# Nanobody edits against a DUF3297 family protein

A phenylalanine, set in a helix beside hydrophobic strand residues, is the landmark of this site on a DUF3297 family protein from a Betaproteobacteria bacterium. The binder is a 119-residue nanobody, numbered sequentially rather than by an antibody scheme. Nothing here is measured in a lab: every structure and outcome is computed.

Target sequence: MTEPTEKPALPDHLSADPRSPHHHPAIFEHDIGIRLNDKERNDVEEYCISEGWVKVPVGNSRDRKGNPLTIKLKGKVEAYYR

Starting nanobody: QVQLQESGGGLVQAGGSLRLSCAASGSVSHALRDGWYRQAPGKLRELVAAINIFGGTEYADSVKGRFTISRDNAKNTVYLQMNSLKAEDTAVYYCNAEIFDEDGKYDYWGQGTQVTVSS

A model of the two together, with the target as the first chain:
């Protein structure tokens, strides 16, 4: 299966969590920029463009395993290859 | 498992530059975040720079504009370019990788490399 010479289209929903059904390893071979409300964010772990949110870590809040909790921040989401 | 090995530390005069490398070996996949931390004697370990799986970067205010983190996925190596070094940059520098497994995220750490900036 031969891909075009260009990068894959960025999906509507992408997660950095390999356990997520929205995780796509081939996309992470490239650097991806994410904007929320026209401002770059570098703390995003997951985005959904159509639903208009990004997931980011919550400061010192942690789950039972000690992992940081995340929250959704609503707004206009753009994703692009850097 | 994952093993991290730092290199590139040493003695340098103030105003000079160093480039640290962190080579990862083992089952290196699905790293959410790679980072550089530093610790001076008697102080807590602090974040210097991080780069996430998307390529987004984060820097401590004290190093912004002077330090640059980068990643070479083909070599499983993360770099810290340190320019305009100051005496307060003297510390042991540790690389860190946050990697998922079934139970959650785990941090892996290198052994540390000494950076000494003489005035």

Initially, the binder's CDR2 rests Ile53 and Phe54 against that landmark, target Phe28, while CDR3 lies along the target loop from Asp17 to Arg19. Each mutant is built on and compared with the template, the best design so far.

## Lysine 105 to tyrosine

Binder Lys105, in CDR3, packs against target Pro68. When tyrosine is introduced, predicted binding improves greatly, and this mutant becomes the template. Tyr105 hydrogen-bonds to target Arg62 and lies against Arg62, Gly66 and Pro68. A neutral ring probably suits this loop better than a positive charge near the arginine.

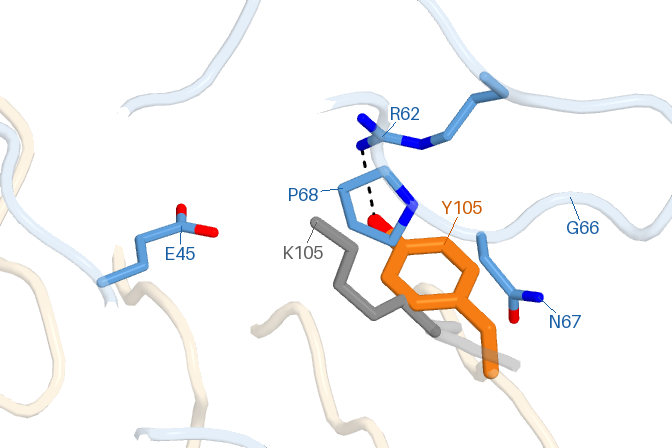
Lysine 105 to tyrosine near target Arg62, Gly66 and Pro68, with the old side chain gray, the new one orange and target residues blue. Here and below, any dashes link polar atoms that lie close in one sampled model; only those that persist from model to model count as bonds in the text.

## Leucine 32 to isoleucine, phenylalanine 54 to aspartate, glycine 56 to lysine, tyrosine 105 to alanine

Binder Leu32, in CDR1, touches target Glu45 and Pro68, and Phe54 fills a hydrophobic pocket around target Phe28. Gly56 grazes target Asn42 and Arg82, while Tyr105 holds the Arg62 loop. Predicted binding trails the template's by far, with no reliable pose. Burying a charge and removing both rings are plausible causes, though no edit is isolated.

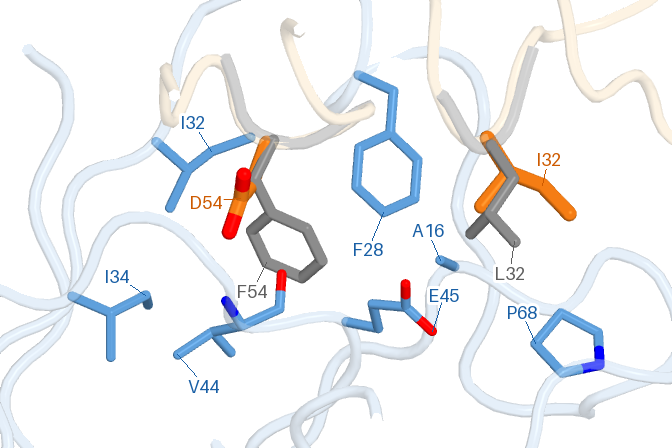
Phenylalanine 54 to aspartate and leucine 32 to isoleucine, laid onto the template's pose near target Phe28, Ile32 and Glu45.

## Serine 29 to tyrosine

Binder Ser29, in CDR1, has no lasting target contact. Modeling suggests that the mutant retains its affinity, and the template stays. The tyrosine finds no partner either, and binder Glu102 loses its contact with target Arg19 at no evident cost.

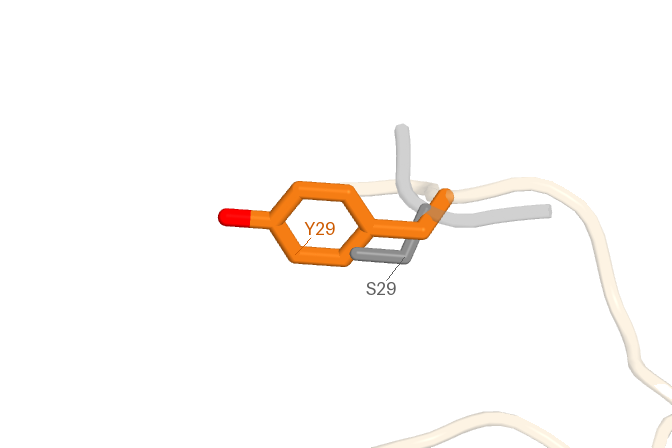
Serine 29 to tyrosine, with no target residue close enough to draw.

## Histidine 30 to valine, glycine 55 to aspartate, aspartate 101 to glutamate, glutamate 102 to tryptophan

Binder His30 lies against target Pro25 and Phe28, and Gly55 skims target Asp31 and Arg82. In CDR3, Asp101 brushes target Pro18 and Arg19, and Glu102 rests on Arg19. These edits are predicted to render the binder far less potent, and no dependable complex emerges. Aspartate 55 might repel target Asp31, but any of the edits could contribute.

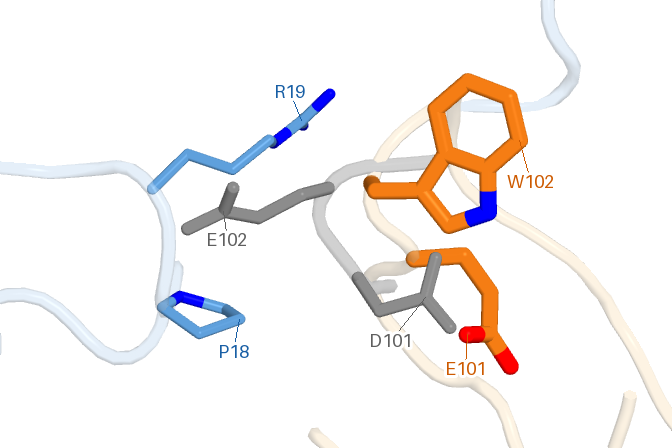
Glutamate 102 to tryptophan and aspartate 101 to glutamate near target Pro18 and Arg19.

## Aspartate 34 to leucine, phenylalanine 100 to arginine, glutamate 102 to tyrosine, tyrosine 106 to phenylalanine

Binder Phe100 covers target Asp17, Arg19 and Asn67, and Glu102 meets Arg19; Asp34 and Tyr106 have no steady partners. With these edits, predicted binding weakens. Arg100 forms a salt bridge with target Asp17 and a hydrogen bond with Asn67, and Tyr102 bonds to the Pro18 backbone, while binder Leu32 leaves target Glu45. The new polar contacts may not repay the cost of stripping water from them.

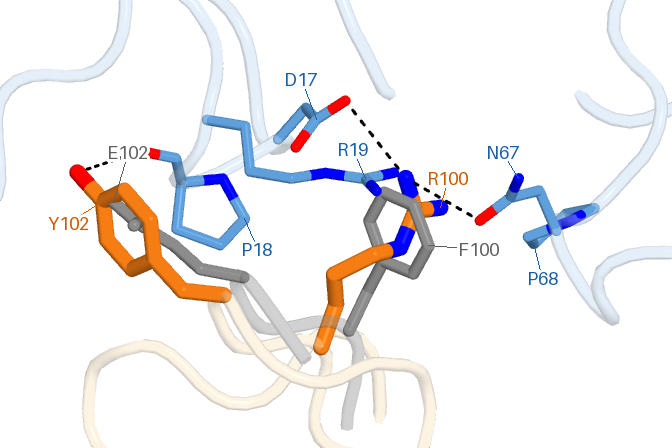
Phenylalanine 100 to arginine and glutamate 102 to tyrosine near target Asp17, Pro18, Arg19 and Asn67.

## Asparagine 52 to aspartate

Binder Asn52, in CDR2, hydrogen-bonds to the backbone of target Val44. The mutant's predicted binding falls far behind the template's, and its placement is uncertain. Aspartate keeps the shape but cannot donate a side-chain hydrogen bond, and its charge probably sits badly near target Asp43.

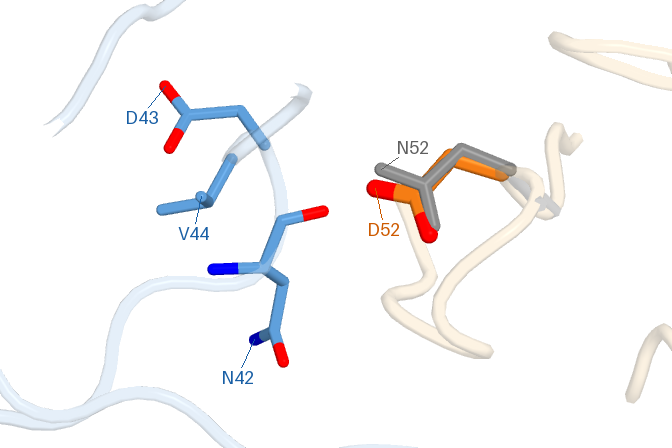
Asparagine 52 to aspartate, laid onto the template's pose near target Asn42, Asp43 and Val44.

## Glycine 56 to tyrosine, glutamate 102 to aspartate, tyrosine 105 to threonine

Binder Gly56 lies lightly on target Asn42 and Arg82, Glu102 on Arg19, and Tyr105 spans the Arg62 loop. In the model, the binder loses affinity. Tyr56 hydrogen-bonds to target Ile34, Glu40 and Arg41, Thr105 bonds to Lys65 and Asn67, and Asp102 hardly reaches Arg19. However, binder Asn52 loses target Val44, and Phe54 loses Leu14 and Tyr47. A displaced CDR2 and the missing ring at 105 may outweigh the additions.

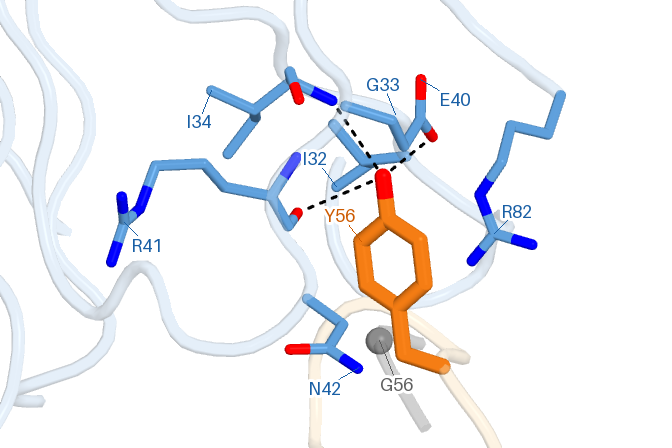
Glycine 56 to tyrosine near target Ile34, Glu40, Arg41 and Asn42.

## Glutamate 58 to aspartate, glutamate 98 to aspartate, phenylalanine 100 to leucine, tyrosine 105 to arginine

Binder Glu98 and Tyr105 both engage target Arg62, the former through a salt bridge. Phe100 covers target Asp17, Arg19 and Asn67, while Glu58 has no stable contact. The mutant is expected to bind far less potently and has no trustworthy pose. Arginine 105 facing target Arg62 is one suspect among the edits.

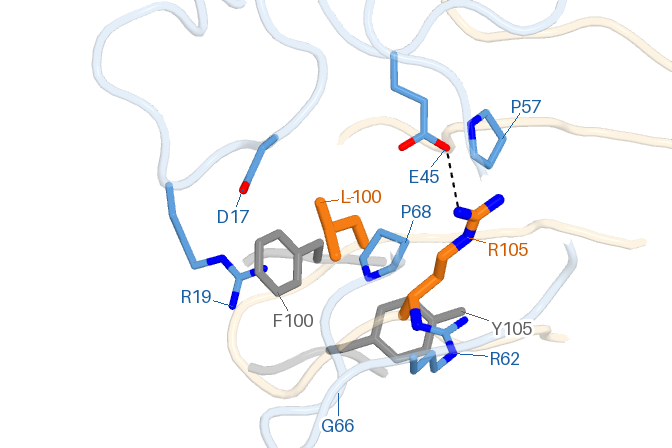
Tyrosine 105 to arginine and phenylalanine 100 to leucine near target Asp17, Arg19, Arg62 and Pro68.

## Asparagine 52 to leucine, glycine 55 to tyrosine, glycine 56 to valine, tyrosine 105 to leucine

Binder Asn52 bonds to target Val44, both glycines skirt target Arg82, and Tyr105 bonds to Arg62. When these edits enter the template, predicted binding weakens sharply and the docking becomes unreliable. The leucines cannot make those hydrogen bonds, and bulkier residues may strain the CDR2 turn; the effects cannot be separated.

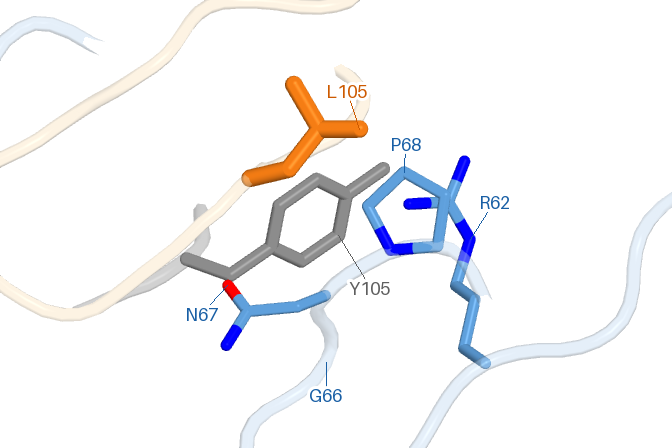
Tyrosine 105 to leucine near target Arg62, Gly66, Asn67 and Pro68.

## Leucine 32 to lysine

Binder Leu32 sits against target Glu45 and Pro68. The mutant's predicted binding resembles the template's, so the edit is not kept. Lysine preserves both contacts and forms a salt bridge with Glu45, while binder Asp107 pairs with target Arg62. Binder Tyr105 loses its hydrogen bond and Glu102 its Arg19 contact, so gains and losses may cancel.

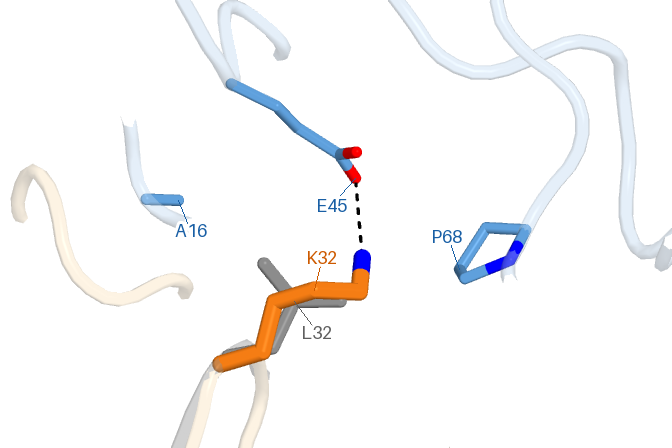
Leucine 32 to lysine near target Ala16, Glu45 and Pro68.

## Tyrosine 105 to histidine

Binder Tyr105 bonds to target Arg62 and covers Gly66 and Pro68. Modeling indicates a large loss of affinity, with no convincing pose. Histidine is aromatic too, but its smaller, more polar ring probably cannot span this loop.

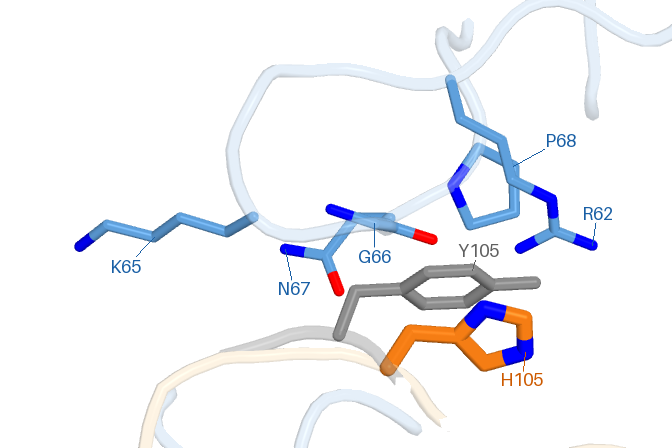
Tyrosine 105 to histidine near target Arg62, Gly66 and Pro68.

## Leucine 32 to methionine, glycine 55 to asparagine, glycine 56 to alanine, phenylalanine 100 to leucine

Binder Leu32 contacts target Glu45 and Pro68, the glycines pass close to Arg82, and Phe100 meets Asp17, Arg19 and Asn67. The edits are predicted to leave the binder much less potent, without a settled position on the target. The CDR2 turn may need glycine's backbone freedom, though no contacts confirm this.

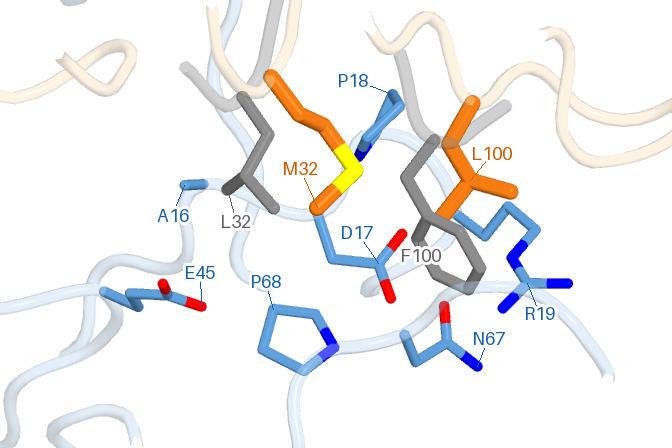
Phenylalanine 100 to leucine and leucine 32 to methionine near target Asp17, Arg19, Glu45 and Pro68.

## Phenylalanine 54 to asparagine

Binder Phe54 nests among target Leu14, Phe28, Ile32, Ile34, Val44, Glu45 and Tyr47, and pairs backbones with Ile32. With asparagine introduced, predicted binding collapses and no credible pose remains. A small polar amide probably leaves this greasy pocket underfilled.

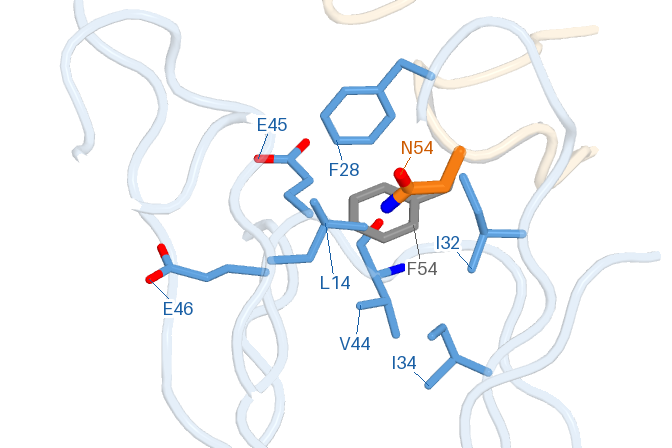
Phenylalanine 54 to asparagine, laid onto the template's pose near target Leu14, Phe28, Ile32 and Val44.

## Threonine 57 to serine, phenylalanine 100 to leucine, glutamate 102 to serine

Binder Thr57 grazes target Asn42, Phe100 lies on Asp17, Arg19 and Asn67, and Glu102 on Arg19. Predicted binding surpasses the template's, and all three edits are carried forward. Leu100 rests on target Asp17, Pro18 and Arg19, while both serines make only glancing contact. Leucine may fit the proline better, though credit is shared. Its presence here suggests that other edits drove the losses in the earlier Leu100 mutants.

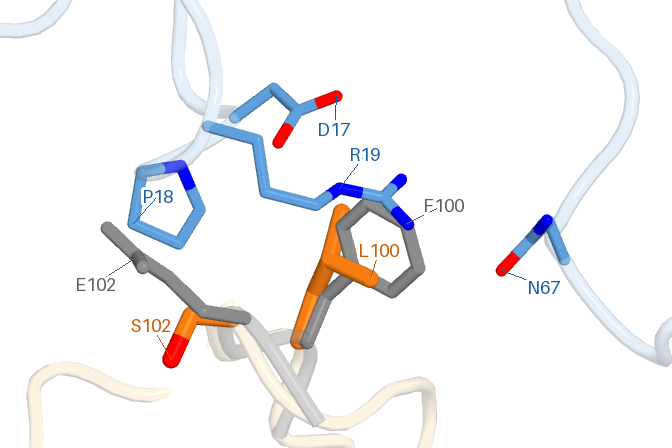
Phenylalanine 100 to leucine and glutamate 102 to serine near target Asp17, Pro18 and Arg19.

## Histidine 30 to phenylalanine, leucine 32 to glutamate, isoleucine 53 to tyrosine, serine 102 to leucine

Binder His30 touches target Phe28 and bonds to Glu29, and Leu32 meets Glu45. Ile53 fits against target Ala16 and Phe28, while Ser102 brushes Arg19. The modeled binder loses much of its affinity and cannot be placed reliably. Glutamate 32 may repel target Glu45, and tyrosine 53 may crowd the pocket's rim.

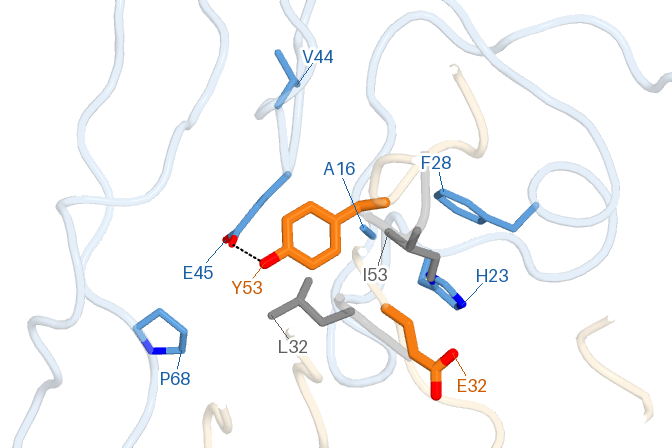
Isoleucine 53 to tyrosine and leucine 32 to glutamate near target Ala16, Phe28 and Glu45.

## Histidine 30 to isoleucine, glutamate 98 to leucine, tyrosine 105 to tryptophan, tyrosine 106 to glycine

Binder His30 engages target Phe28 and Glu29, Glu98 and Tyr105 hold Arg62, and Tyr106 has no steady contact. These edits are predicted to make the binder more potent, and the mutant becomes the template. Trp105 spans target Pro18, Asn67 and Pro68, with its backbone bonded to Arg62. Ile30 reaches target Pro18, Leu98 reaches Pro68, and Gly106 skims Arg62. Binder Arg33 also gains a salt bridge with target Glu45. Together, the edits plausibly give both prolines a better hydrophobic cover.

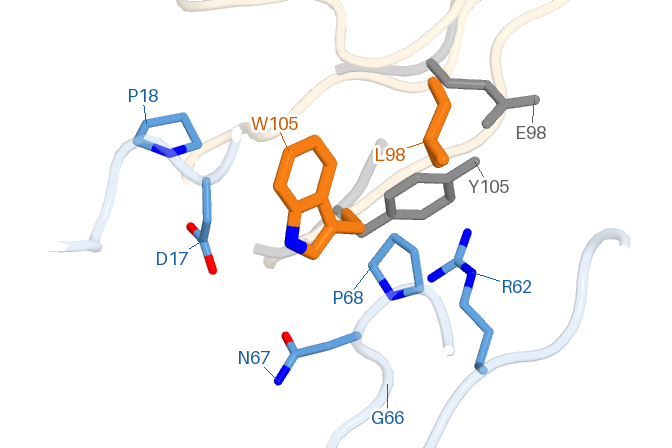
Tyrosine 105 to tryptophan and glutamate 98 to leucine near target Pro18, Arg62, Asn67 and Pro68.

## Phenylalanine 54 to leucine, leucine 98 to methionine, leucine 100 to tryptophan

Binder Phe54 fills the pocket, Leu98 touches target Pro68, and Leu100 touches Pro18 and Arg19. With these edits, computed binding is much weaker. Met98 and Trp100 keep the same partners, but Leu54 no longer reaches target Leu14, Glu45 or Tyr47. Binder Trp105 also loses target Asn67, and Asp107 its salt bridge to Arg62. An underfilled pocket is a likely contributor.

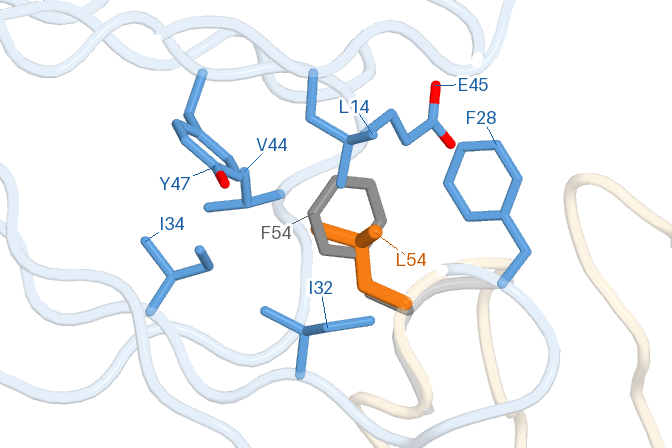
Phenylalanine 54 to leucine near target Leu14, Phe28, Ile32 and Tyr47.

## Isoleucine 30 to histidine, serine 57 to threonine, leucine 98 to glutamate, tryptophan 105 to lysine

Binder Ile30, Leu98 and Trp105 cover target Pro18 and Pro68, while Ser57 grazes Asn42. Restoring these starting residues leaves predicted binding far short of the template's. His30 returns to target Phe28 and Glu29, Thr57 changes little, Glu98 hardly reaches Arg62, and Lys105 puts a like charge beside that arginine. Binder Arg33 loses its salt bridge too. Repulsion and uncovered prolines probably both matter.

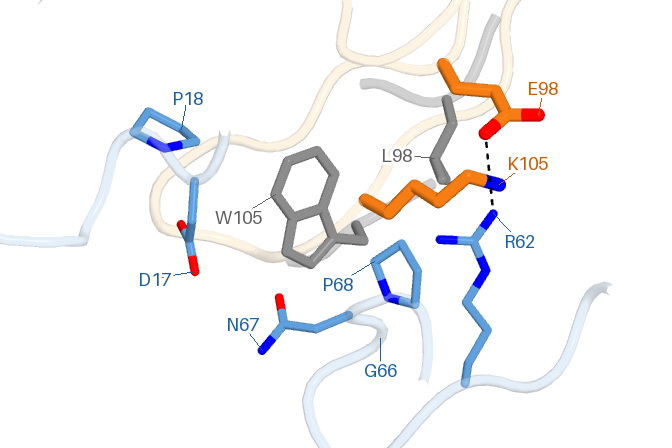
Tryptophan 105 to lysine and leucine 98 to glutamate near target Pro18, Arg62 and Pro68.

## Serine 57 to asparagine

Binder Ser57, in CDR2, only brushes target Asn42. The model suggests that affinity is retained, and the template stands. Asparagine makes the same faint contact, as expected at the interface's edge.

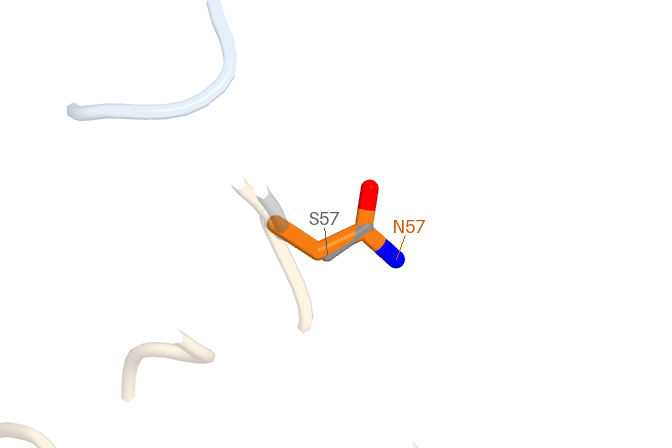
Serine 57 to asparagine, with no target residue close enough to draw.

## What this target wants from a binder

The best design carries Ile30, Ser57, Leu98, Leu100, Ser102, Trp105 and Gly106. It is predicted to bind far better than the starting nanobody, with a confidently modeled interface.

Final nanobody: QVQLQESGGGLVQAGGSLRLSCAASGSVSIALRDGWYRQAPGKLRELVAAINIFGGSEYADSVKGRFTISRDNAKNTVYLQMNSLKAEDTAVYYCNALILDSDGWGDYWGQGTQVTVSS

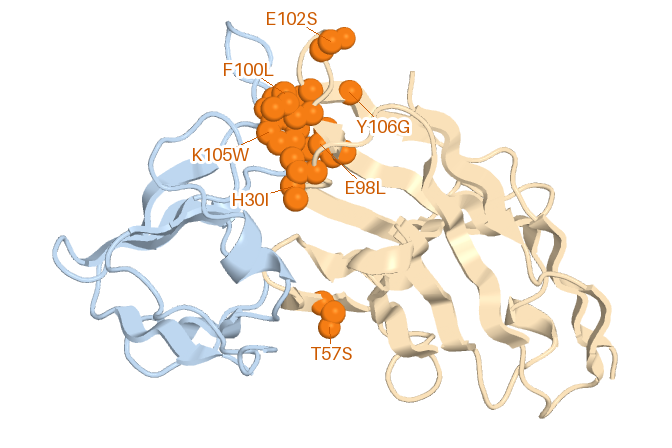
The whole final complex, with the target pale blue, the binder pale orange and side chains that differ from the start as orange spheres.

The predictions favor phenylalanine at binder position 54, filling the pocket around target Phe28, with Ile53 on the rim and Asn52 bonding to the target backbone. They also favor a large, uncharged aromatic at 105: tyrosine is supported on its own, and tryptophan alongside other edits. Aliphatic residues at binder positions 30, 98 and 100 help cover target Pro18 and Pro68. Around these patches, binder Arg33, Arg71 and Asp107 pair with target Glu45, Asp31 and Arg62, respectively. Binder positions 29 and 57 tolerate the changes tried, and 32 accepts lysine.

The predictions argue against a smaller or polar residue at 54, an acid at 52, and a small or positive side chain at 105. Every mutant replacing binder Gly55 or Gly56 fares worse, although always with other edits. Added polar contacts do not appear to compensate for disturbing either hydrophobic patch.